A binder for this acyl-CoA thioesterase from Myxococcales has a mixed surface to deal with. The site runs across β-strands, where small hydrophobic side chains lie between arginines, next to loops offering hydroxyls, backbone groups and a lysine. Covering the greasy part means also accommodating the polar groups around it, which are costly to take out of water without a partner.

Target sequence: MSTEHPFHIEIPVAWGDMDAFGHVNNTIYLRWFESARIAFFGAVQIPHRDVAQTEAPILARTSCTFELPLTYPDTVRVQCTIGRVGTKSFTMLYEVHSERHGRRAAQGDGVIVWYDYASACTMPLPEPLRQRLAEHEVE

Starting binder, a 91-residue minibinder: GRAMTISIESFEINGKEVLILYFDDPNPSDDDVLFYFGEIEPEGDLYYAELFAVSATDETSPEVVYQDLSPSLAEAKARIIAAARADLDAR

Structure prediction before any mutation:
Amino acid sequence: MSTEHPFHIEIPVAWGDMDAFGHVNNTIYLRWFESARIAFFGAVQIPHRDVAQTEAPILARTSCTFELPLTYPDTVRVQCTIGRVGTKSFTMLYEVHSERHGRRAAQGDGVIVWYDYASACTMPLPEPLRQRLAEHEVE
Amino acid sequence: GRAMTISIESFEINGKEVLILYFDDPNPSDDDVLFYFGEIEPEGDLYYAELFAVSATDETSPEVVYQDLSPSLAEAKARIIAAARADLDAR
């Protein structure tokens, strides 16, 4: 799948997402990134941790730039692409698009490092995962 | 200090230079630093750099172990790498 139609989820803005300043609180955007990240992990088949699966992603960094304040009612499209894939890490790029305003309201990123809890060390990305991540890279 | 090899992934994201510094530990444990994470961004005519130690079991993870301004990106990178080595050797 190319980045022409990036992976995304849609999230309705809740009235309670707004703070005393009358707009969606900044912390909510990070929660939206988390929701999109978890859905994306499912799409690229990053398995849940359990007794047999001890390798897992660690979120090393996330950031958000706020461009357009949002209010209830609205629906946001939160999209993810892969910025680059390294040996032990990859970057996710987020965009928040407002249906109400018809434009991007925020952008962000996350750096994910691959780790194995059983051996207590970082690990190279498994090759099948690298291939699936490449399908979502920006060009 | 210890003679552990540090390997580096370095890349740019949203105008910031990011460094992830890994090291080979022949006897890793949950108490050890897993990797270091560094960020460098322009600040006026200088470059502001921070370095974080990331560990699995330390309540203070991620921990800021270095921050400073440098006159160039190349110097900021060199200082981050040196700071990671110094922090690793001190543990």

Every structure and outcome here was computed, and nothing was measured. The starting model met the target with its first three strands. Each step made two replacements in the binder and was compared with the reference, the best design up to that point.

## Step 1: I13F and I20M

On the binder's first strand, I13 lay against target T91, L93 and D109, while I20, on the second, touched target V113. Scoring placed I13F with I20M far below the reference in predicted binding. No reliable bound structure emerged. A rigid phenyl ring may have been too bulky at position 13, but the methionine could also have contributed.

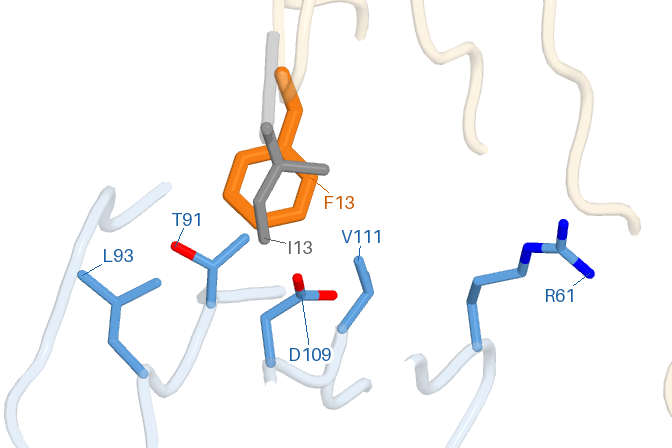
I13F near target T91, L93 and D109, with the old side chain in gray, the new one in orange and target residues in blue. Each close-up shows one of several predicted models, with close polar atoms joined by dashes; some don't hold up in repeat predictions, and the text doesn't count them.

## Step 2: A56K and L69R

Loop residue A56 only grazed target Y115, and L69, on the fifth strand, had no lasting contact. The A56K and L69R variant probably binds more strongly, by prediction, and it became the reference. The lysine just brushed target A120 and the arginine stayed clear, so contacts do not explain the gain.

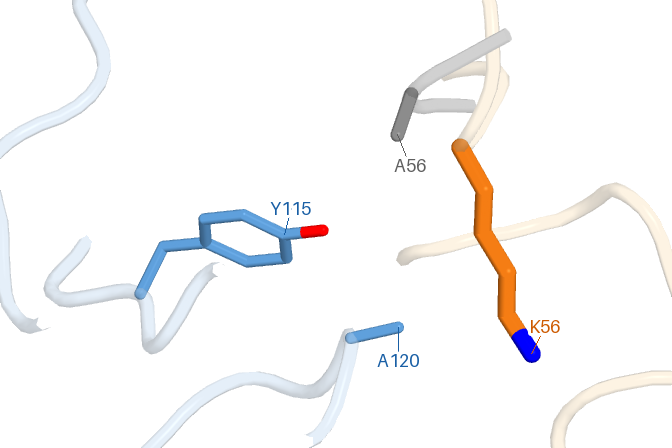
A56K with target Y115 and A120.

## Step 3: D24Y and L34I

D24, on the second strand, had no steady partner, and L34, on the third, rested against target Y115. D24Y and L34I were evaluated together, and the prediction was unfavorable. The tyrosine reached target C121 and the isoleucine kept Y115, but the binder shifted. Its E9 traded hydrogen bonds with target S89 and the K88 backbone for one with T87, and its F11 left target V111. The added contact apparently did not make up for the other changes.

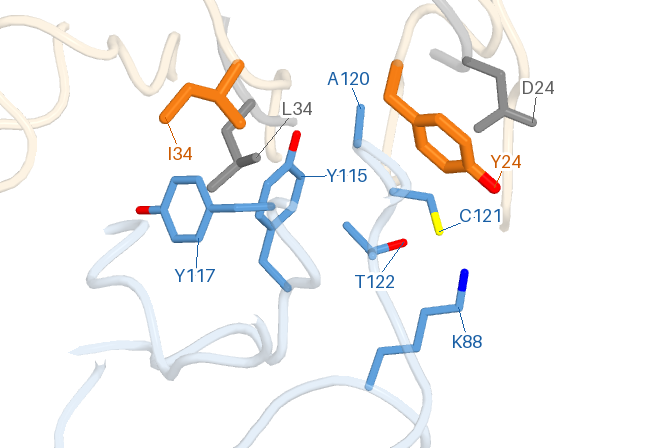
L34I and D24Y near target Y115 and C121, with the old binder laid onto the new pose.

## Step 4: E9M and F37L

First-strand E9 formed a salt bridge with target R84 and hydrogen bonds with S89 and the backbone of T87 and K88. Third-strand F37 touched target R61 and V111. Scoring put E9M with F37L far below the reference in predicted binding, without a credible complex. Methionine cannot reproduce a carboxylate's polar bonds, a plausible cause, although the smaller leucine may have mattered too.

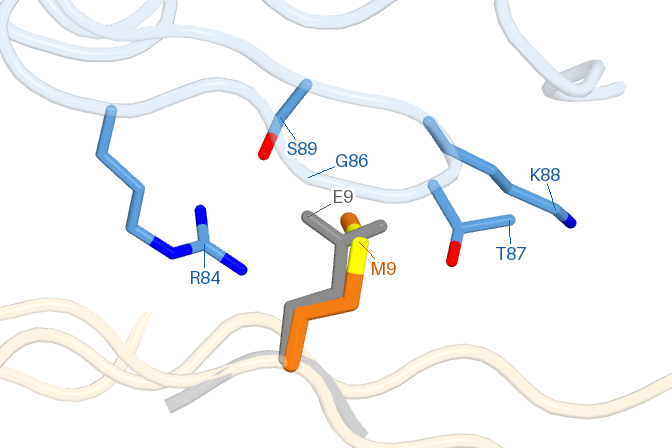
E9M laid onto the earlier pose, beside target R84, T87, K88 and S89.

## Step 5: E9R and F35E

E9 was bonded to the target's loop around T87, while F35, on the third strand, covered target A60 and V113. The E9R and F35E variant probably binds far less strongly, as the prediction found no dependable placement. Both replacements look costly: one brought positive charge toward target R84 and K88, and the other put a carboxylate over hydrophobic side chains.

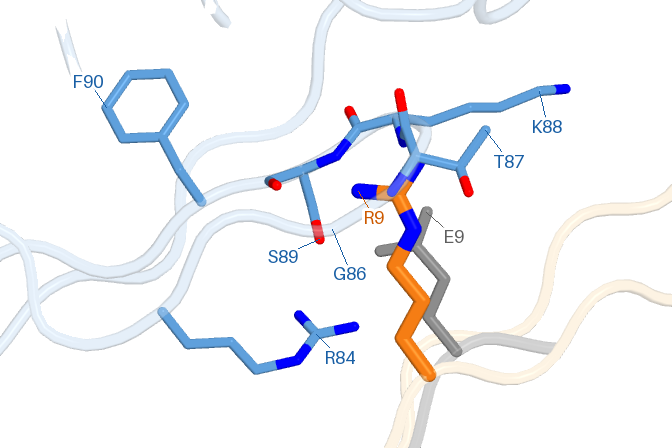
E9R laid onto the earlier pose, near target R84, T87 and K88.

## Step 6: Y22Q and E39D

Second-strand Y22 lay against target K88 and T122, and third-strand E39 paired with target R61. The computed verdict on Y22Q with E39D was strongly unfavorable. Yet the aspartate kept the salt bridge, and the glutamine touched target C121 and hydrogen-bonded to the T122 backbone. Losing the broad aromatic ring and its contact with target K88 may have outweighed that bond, though neither replacement was tested alone.

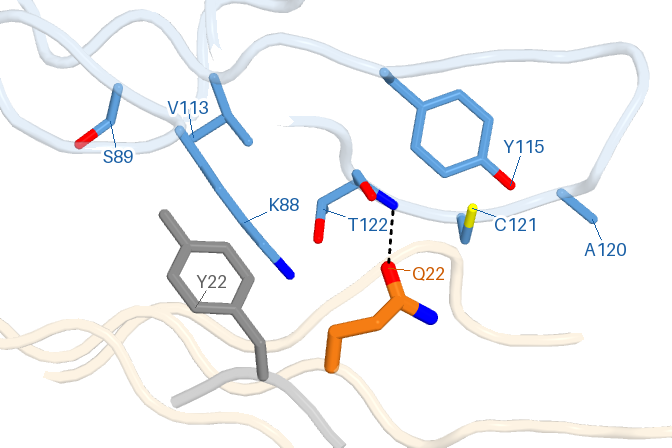
Y22Q among target K88, C121 and T122.

## Step 7: F11W and I20L

F11, on the first strand, touched target R84, T91 and V111, and I20 met target V113. Scoring left F11W with I20L below the reference in predicted binding. The leucine kept V113, while the tryptophan kept R84 and V111 and hydrogen-bonded to T91. Nearby, binder E9 lost touch with target G86, so the larger ring may have disturbed the fit beside the loop.

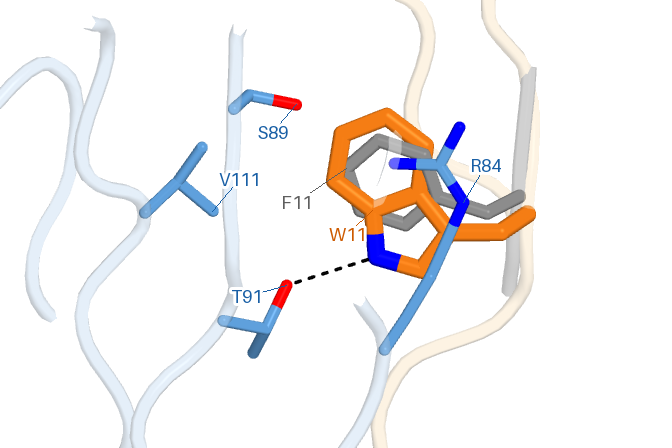
F11W with target R84, T91 and V111.

## Step 8: I20T and L46R

I20 still sat against target V113, while L46, on the fourth strand, had no regular contact. The I20T and L46R variant was predicted to bind more strongly and became the reference. The threonine only skimmed target R84 and S89, and the arginine found no partner.

The binder also moved. Its S7 gained a hydrogen bond to target K88, F11 left target V111 for G86, and E9 exchanged its bonds to target S89 and the K88 backbone for one to T87. Threonine suits a strand, and its smaller size may have let the surfaces settle differently. Similar bond changes accompanied a loss in step 3, however, so they cannot be the whole explanation.

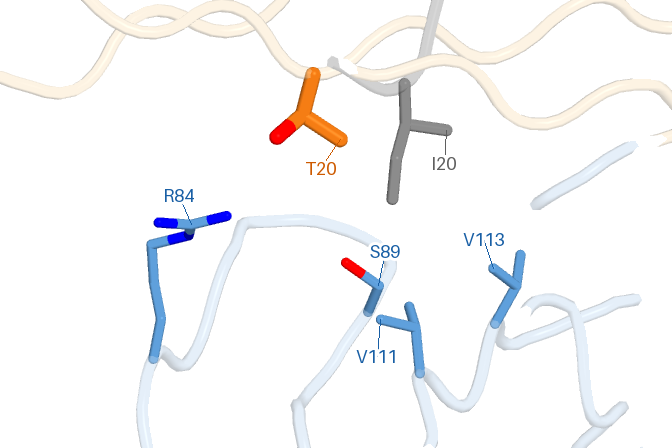
I20T near target R84, S89 and V113.

## Step 9: E9N and D24M

In the new reference, E9 hydrogen-bonded to target T87, and D24 touched target C121 and bonded to both the side chain and backbone of T122. E9N with D24M was judged strongly unfavorable for predicted binding, and no convincing complex formed. Asparagine is shorter than glutamate and neutral, and methionine is a poor hydrogen-bond partner, so two polar anchors may have gone at once.

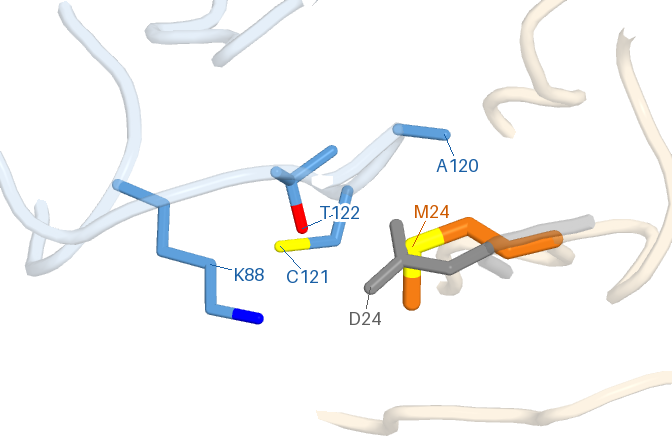
D24M beside target K88, C121 and T122.

## Step 10: F11W and I81A

F11 now lay against target R84 and G86, and I81, in the binder's helix, was away from the interface. Scoring placed F11W with I81A far below the reference in predicted binding, with the pose unresolved. Tryptophan may again have been too large, or the alanine may have weakened the binder's own packing.

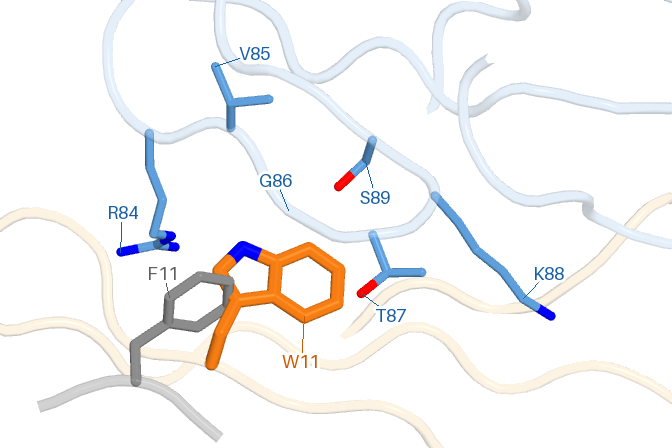
F11W laid onto the earlier pose, near target R84 and G86.

## Step 11: E9Q and Y22R

E9 held target T87, while Y22 touched target K88 and V113 and hydrogen-bonded to S89. The E9Q and Y22R variant probably binds far less strongly, since modelling could not place it reliably. Glutamine preserves glutamate's length but not its charge, and arginine put a positive group near target K88. Either could have been responsible.

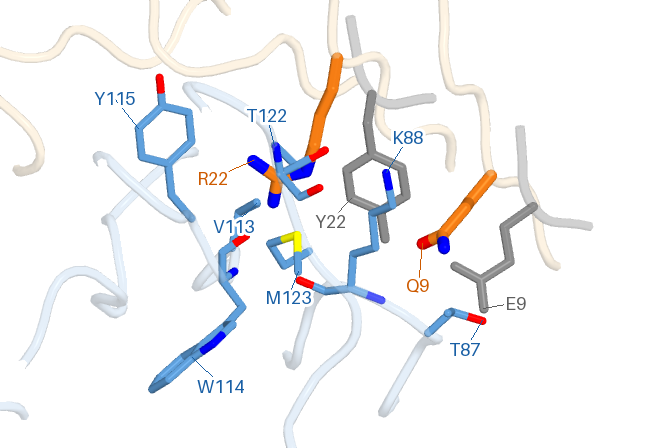
E9Q and Y22R laid onto the earlier pose, near target T87, K88 and V113.

## Step 12: E59F and P62D

Loop residue E59 formed a salt bridge with target R49 and a hydrogen bond with Y117. P62, also in a loop, rested on target L59, A60 and R61. The prediction for E59F with P62D was strongly unfavorable. The phenylalanine met target I58, Y115 and Y117, but the aspartate made no lasting contact and the binder shifted. Proline offers both a nonpolar ring and a stiff backbone, and losing these, or the glutamate's bonds, may have outweighed the new aromatic contacts.

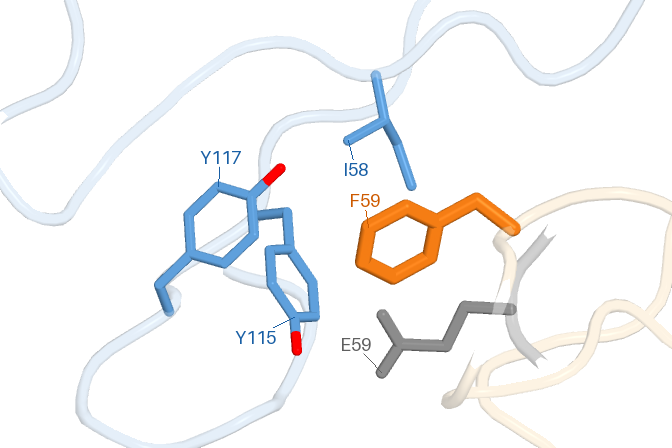
E59F near target I58, Y115 and Y117, with the old binder laid onto the new pose.

## Step 13: E9G and E59V

E9 was bonded to target T87, and E59 to target R49 and Y117. Scoring put E9G with E59V far below the reference in predicted binding. No trustworthy pose remained. Neither new residue has a side chain that can form those bonds, and glycine may also have loosened the first strand.

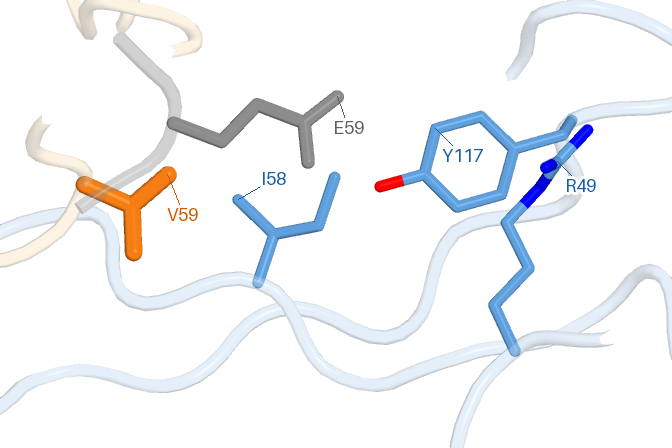
E59V with target R49, I58 and Y117.

## Step 14: Y22F and F37W

Y22 hydrogen-bonded to target S89, and F37 covered target A60, R61, V111 and V113. The Y22F and F37W variant was predicted to bind far less strongly. Lacking the hydroxyl, F22 lost S89. The tryptophan bonded to the target's A60 backbone but left both valines, and the binder shifted. Staying aromatic was not enough for this pair, perhaps because the hydroxyl at 22 or the ring size at 37 matters.

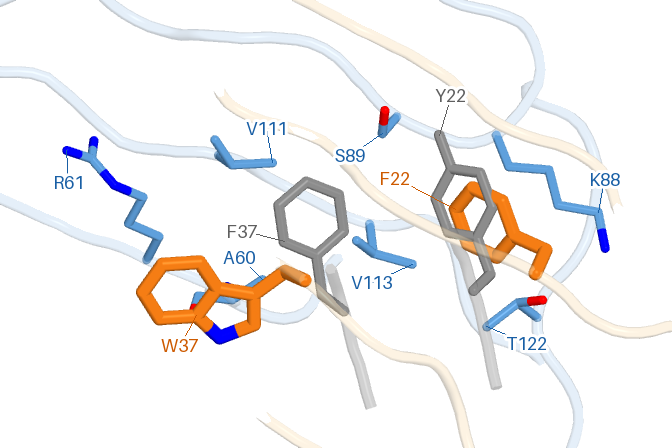
Y22F and F37W among target A60, R61, S89, V111 and V113.

## Step 15: V18G and L88N

Second-strand V18 only brushed target R84, and L88, in the binder's helix, had no steady contact. V18G with L88N was evaluated as favorable for predicted binding and became the reference. Neither new residue engaged the target. Elsewhere, binder D24 gained a salt bridge with target K88, while binder E39 lost its bridge with target R61, and binder F11 and P28 lost contact with target G86 and A120, respectively. This mixed exchange leaves the gain largely unexplained.

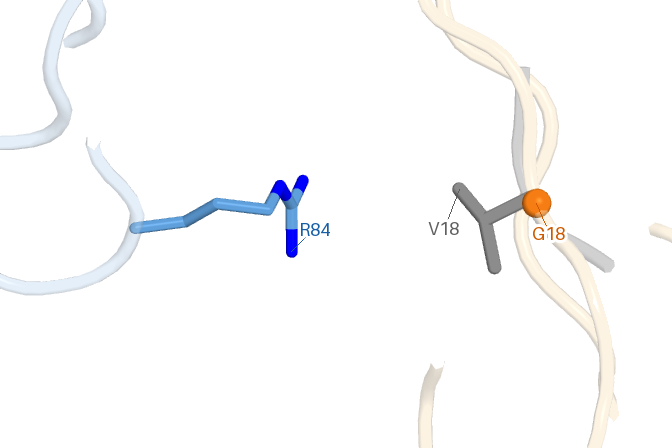
V18G beside target R84.

## Step 16: F37L and E59W

F37 lay over target A60, V111 and V113, while E59 no longer had a steady partner. Scoring placed F37L with E59W below the reference in predicted binding. The leucine kept the same neighbors, and the tryptophan only grazed target I58 and L59. The salt bridge from binder D24 to target K88 disappeared as that from binder E39 to target R61 returned. Leucine may cover the patch less fully than phenylalanine, though the tryptophan could share the blame.

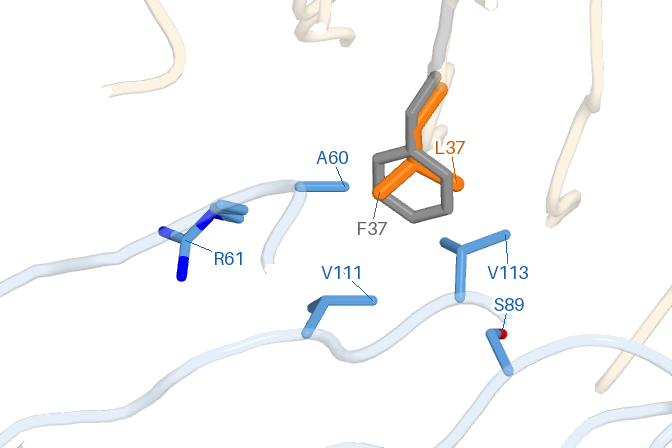
F37L over target A60, V111 and V113.

## Step 17: E41I and T60A

Third-strand E41 formed a salt bridge with target R84, and binder loop residue T60 had no regular contact. The E41I and T60A variant probably binds about as strongly, by prediction, so the reference stayed. The isoleucine just skimmed R84, the alanine remained free, and binder D24 lost its bridge to target K88. These charge pairs seem individually dispensable, perhaps because water competes for them.

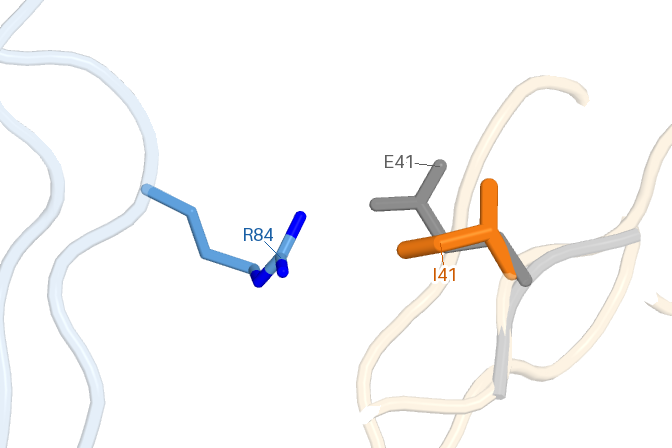
E41I next to target R84.

## Step 18: Y22P and V54F

Y22 touched target K88, S89 and V113, and fourth-strand V54 met target A60. The computed call on Y22P with V54F was strongly unfavorable, with no believable bound arrangement. Proline removes the ring, the hydroxyl and a backbone NH useful for strand pairing, while phenylalanine may have crowded target A60.

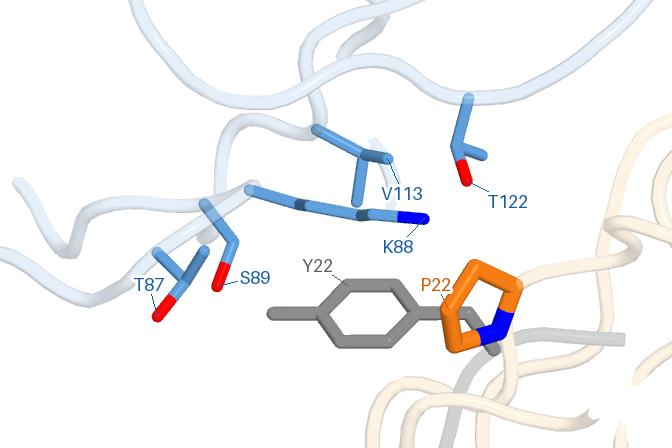
Y22P near target K88, S89 and V113.

## Step 19: E9S and F35H

E9 bonded to target T87, and F35 sat among target I58, A60, V113, Y115 and T122. Scoring put E9S with F35H far below the reference in predicted binding, and the complex could not be placed with confidence. Serine probably fell short of the loop, and histidine brought polar nitrogens into a largely hydrophobic patch.

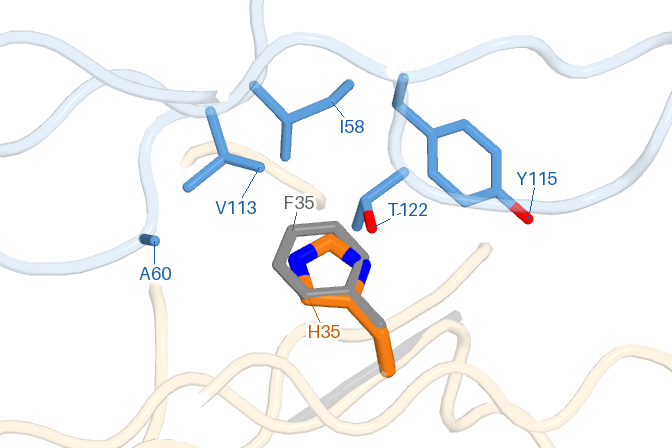
F35H laid onto the earlier pose, among target I58, A60, V113 and Y115.

## What this target wants

The best design came from step 15 and carried A56K, L69R, I20T, L46R, V18G and L88N. Its modelled interface was confident, and its predicted binding far better than the start's.

Final binder: GRAMTISIESFEINGKEGLTLYFDDPNPSDDDVLFYFGEIEPEGDRYYAELFAVSKTDETSPEVVYQDRSPSLAEAKARIIAAARADNDAR

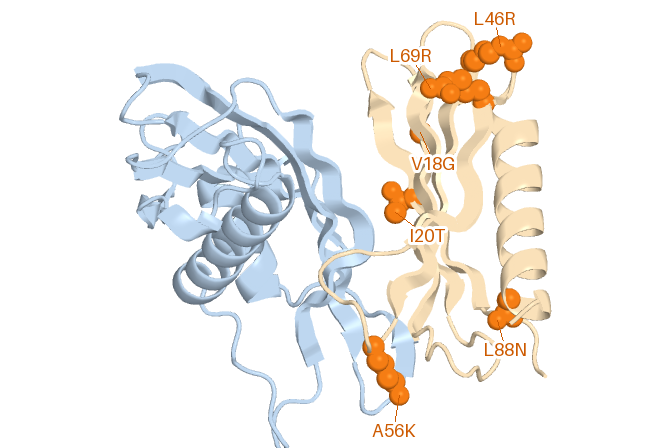
The final complex, with the target in pale blue, the binder in pale orange and side chains that differ from the start as orange spheres.

The predictions favor a hydrophobic center, with binder F35 and F37 covering target A60, V113 and their neighbors. Around it, binder L34 met target Y115 and Y117, P62 rested on target L59 to R61, and F11 lay against target R84. Position 22 appears to need tyrosine, whose ring supplies packing and whose hydroxyl can reach target S89.

At the rim, the predictions favor carboxylates, with binder E9 at target T87 and D24 at target T122 and K88. Every variant that replaced E9 lost a reliable pose, though each carried a second replacement. Binder E39, E41 and E50 paired with the target's arginines, but the E41 bridge appeared expendable.

The gains came from replacing nonpolar residues at the margins or away from the target, including a smaller threonine at 20, and none can be credited to one replacement. With the same caution, the predictions argue against tryptophan at 11 or 37, leucine at 37, polar side chains at 35, and giving up E9, Y22, D24 or P62.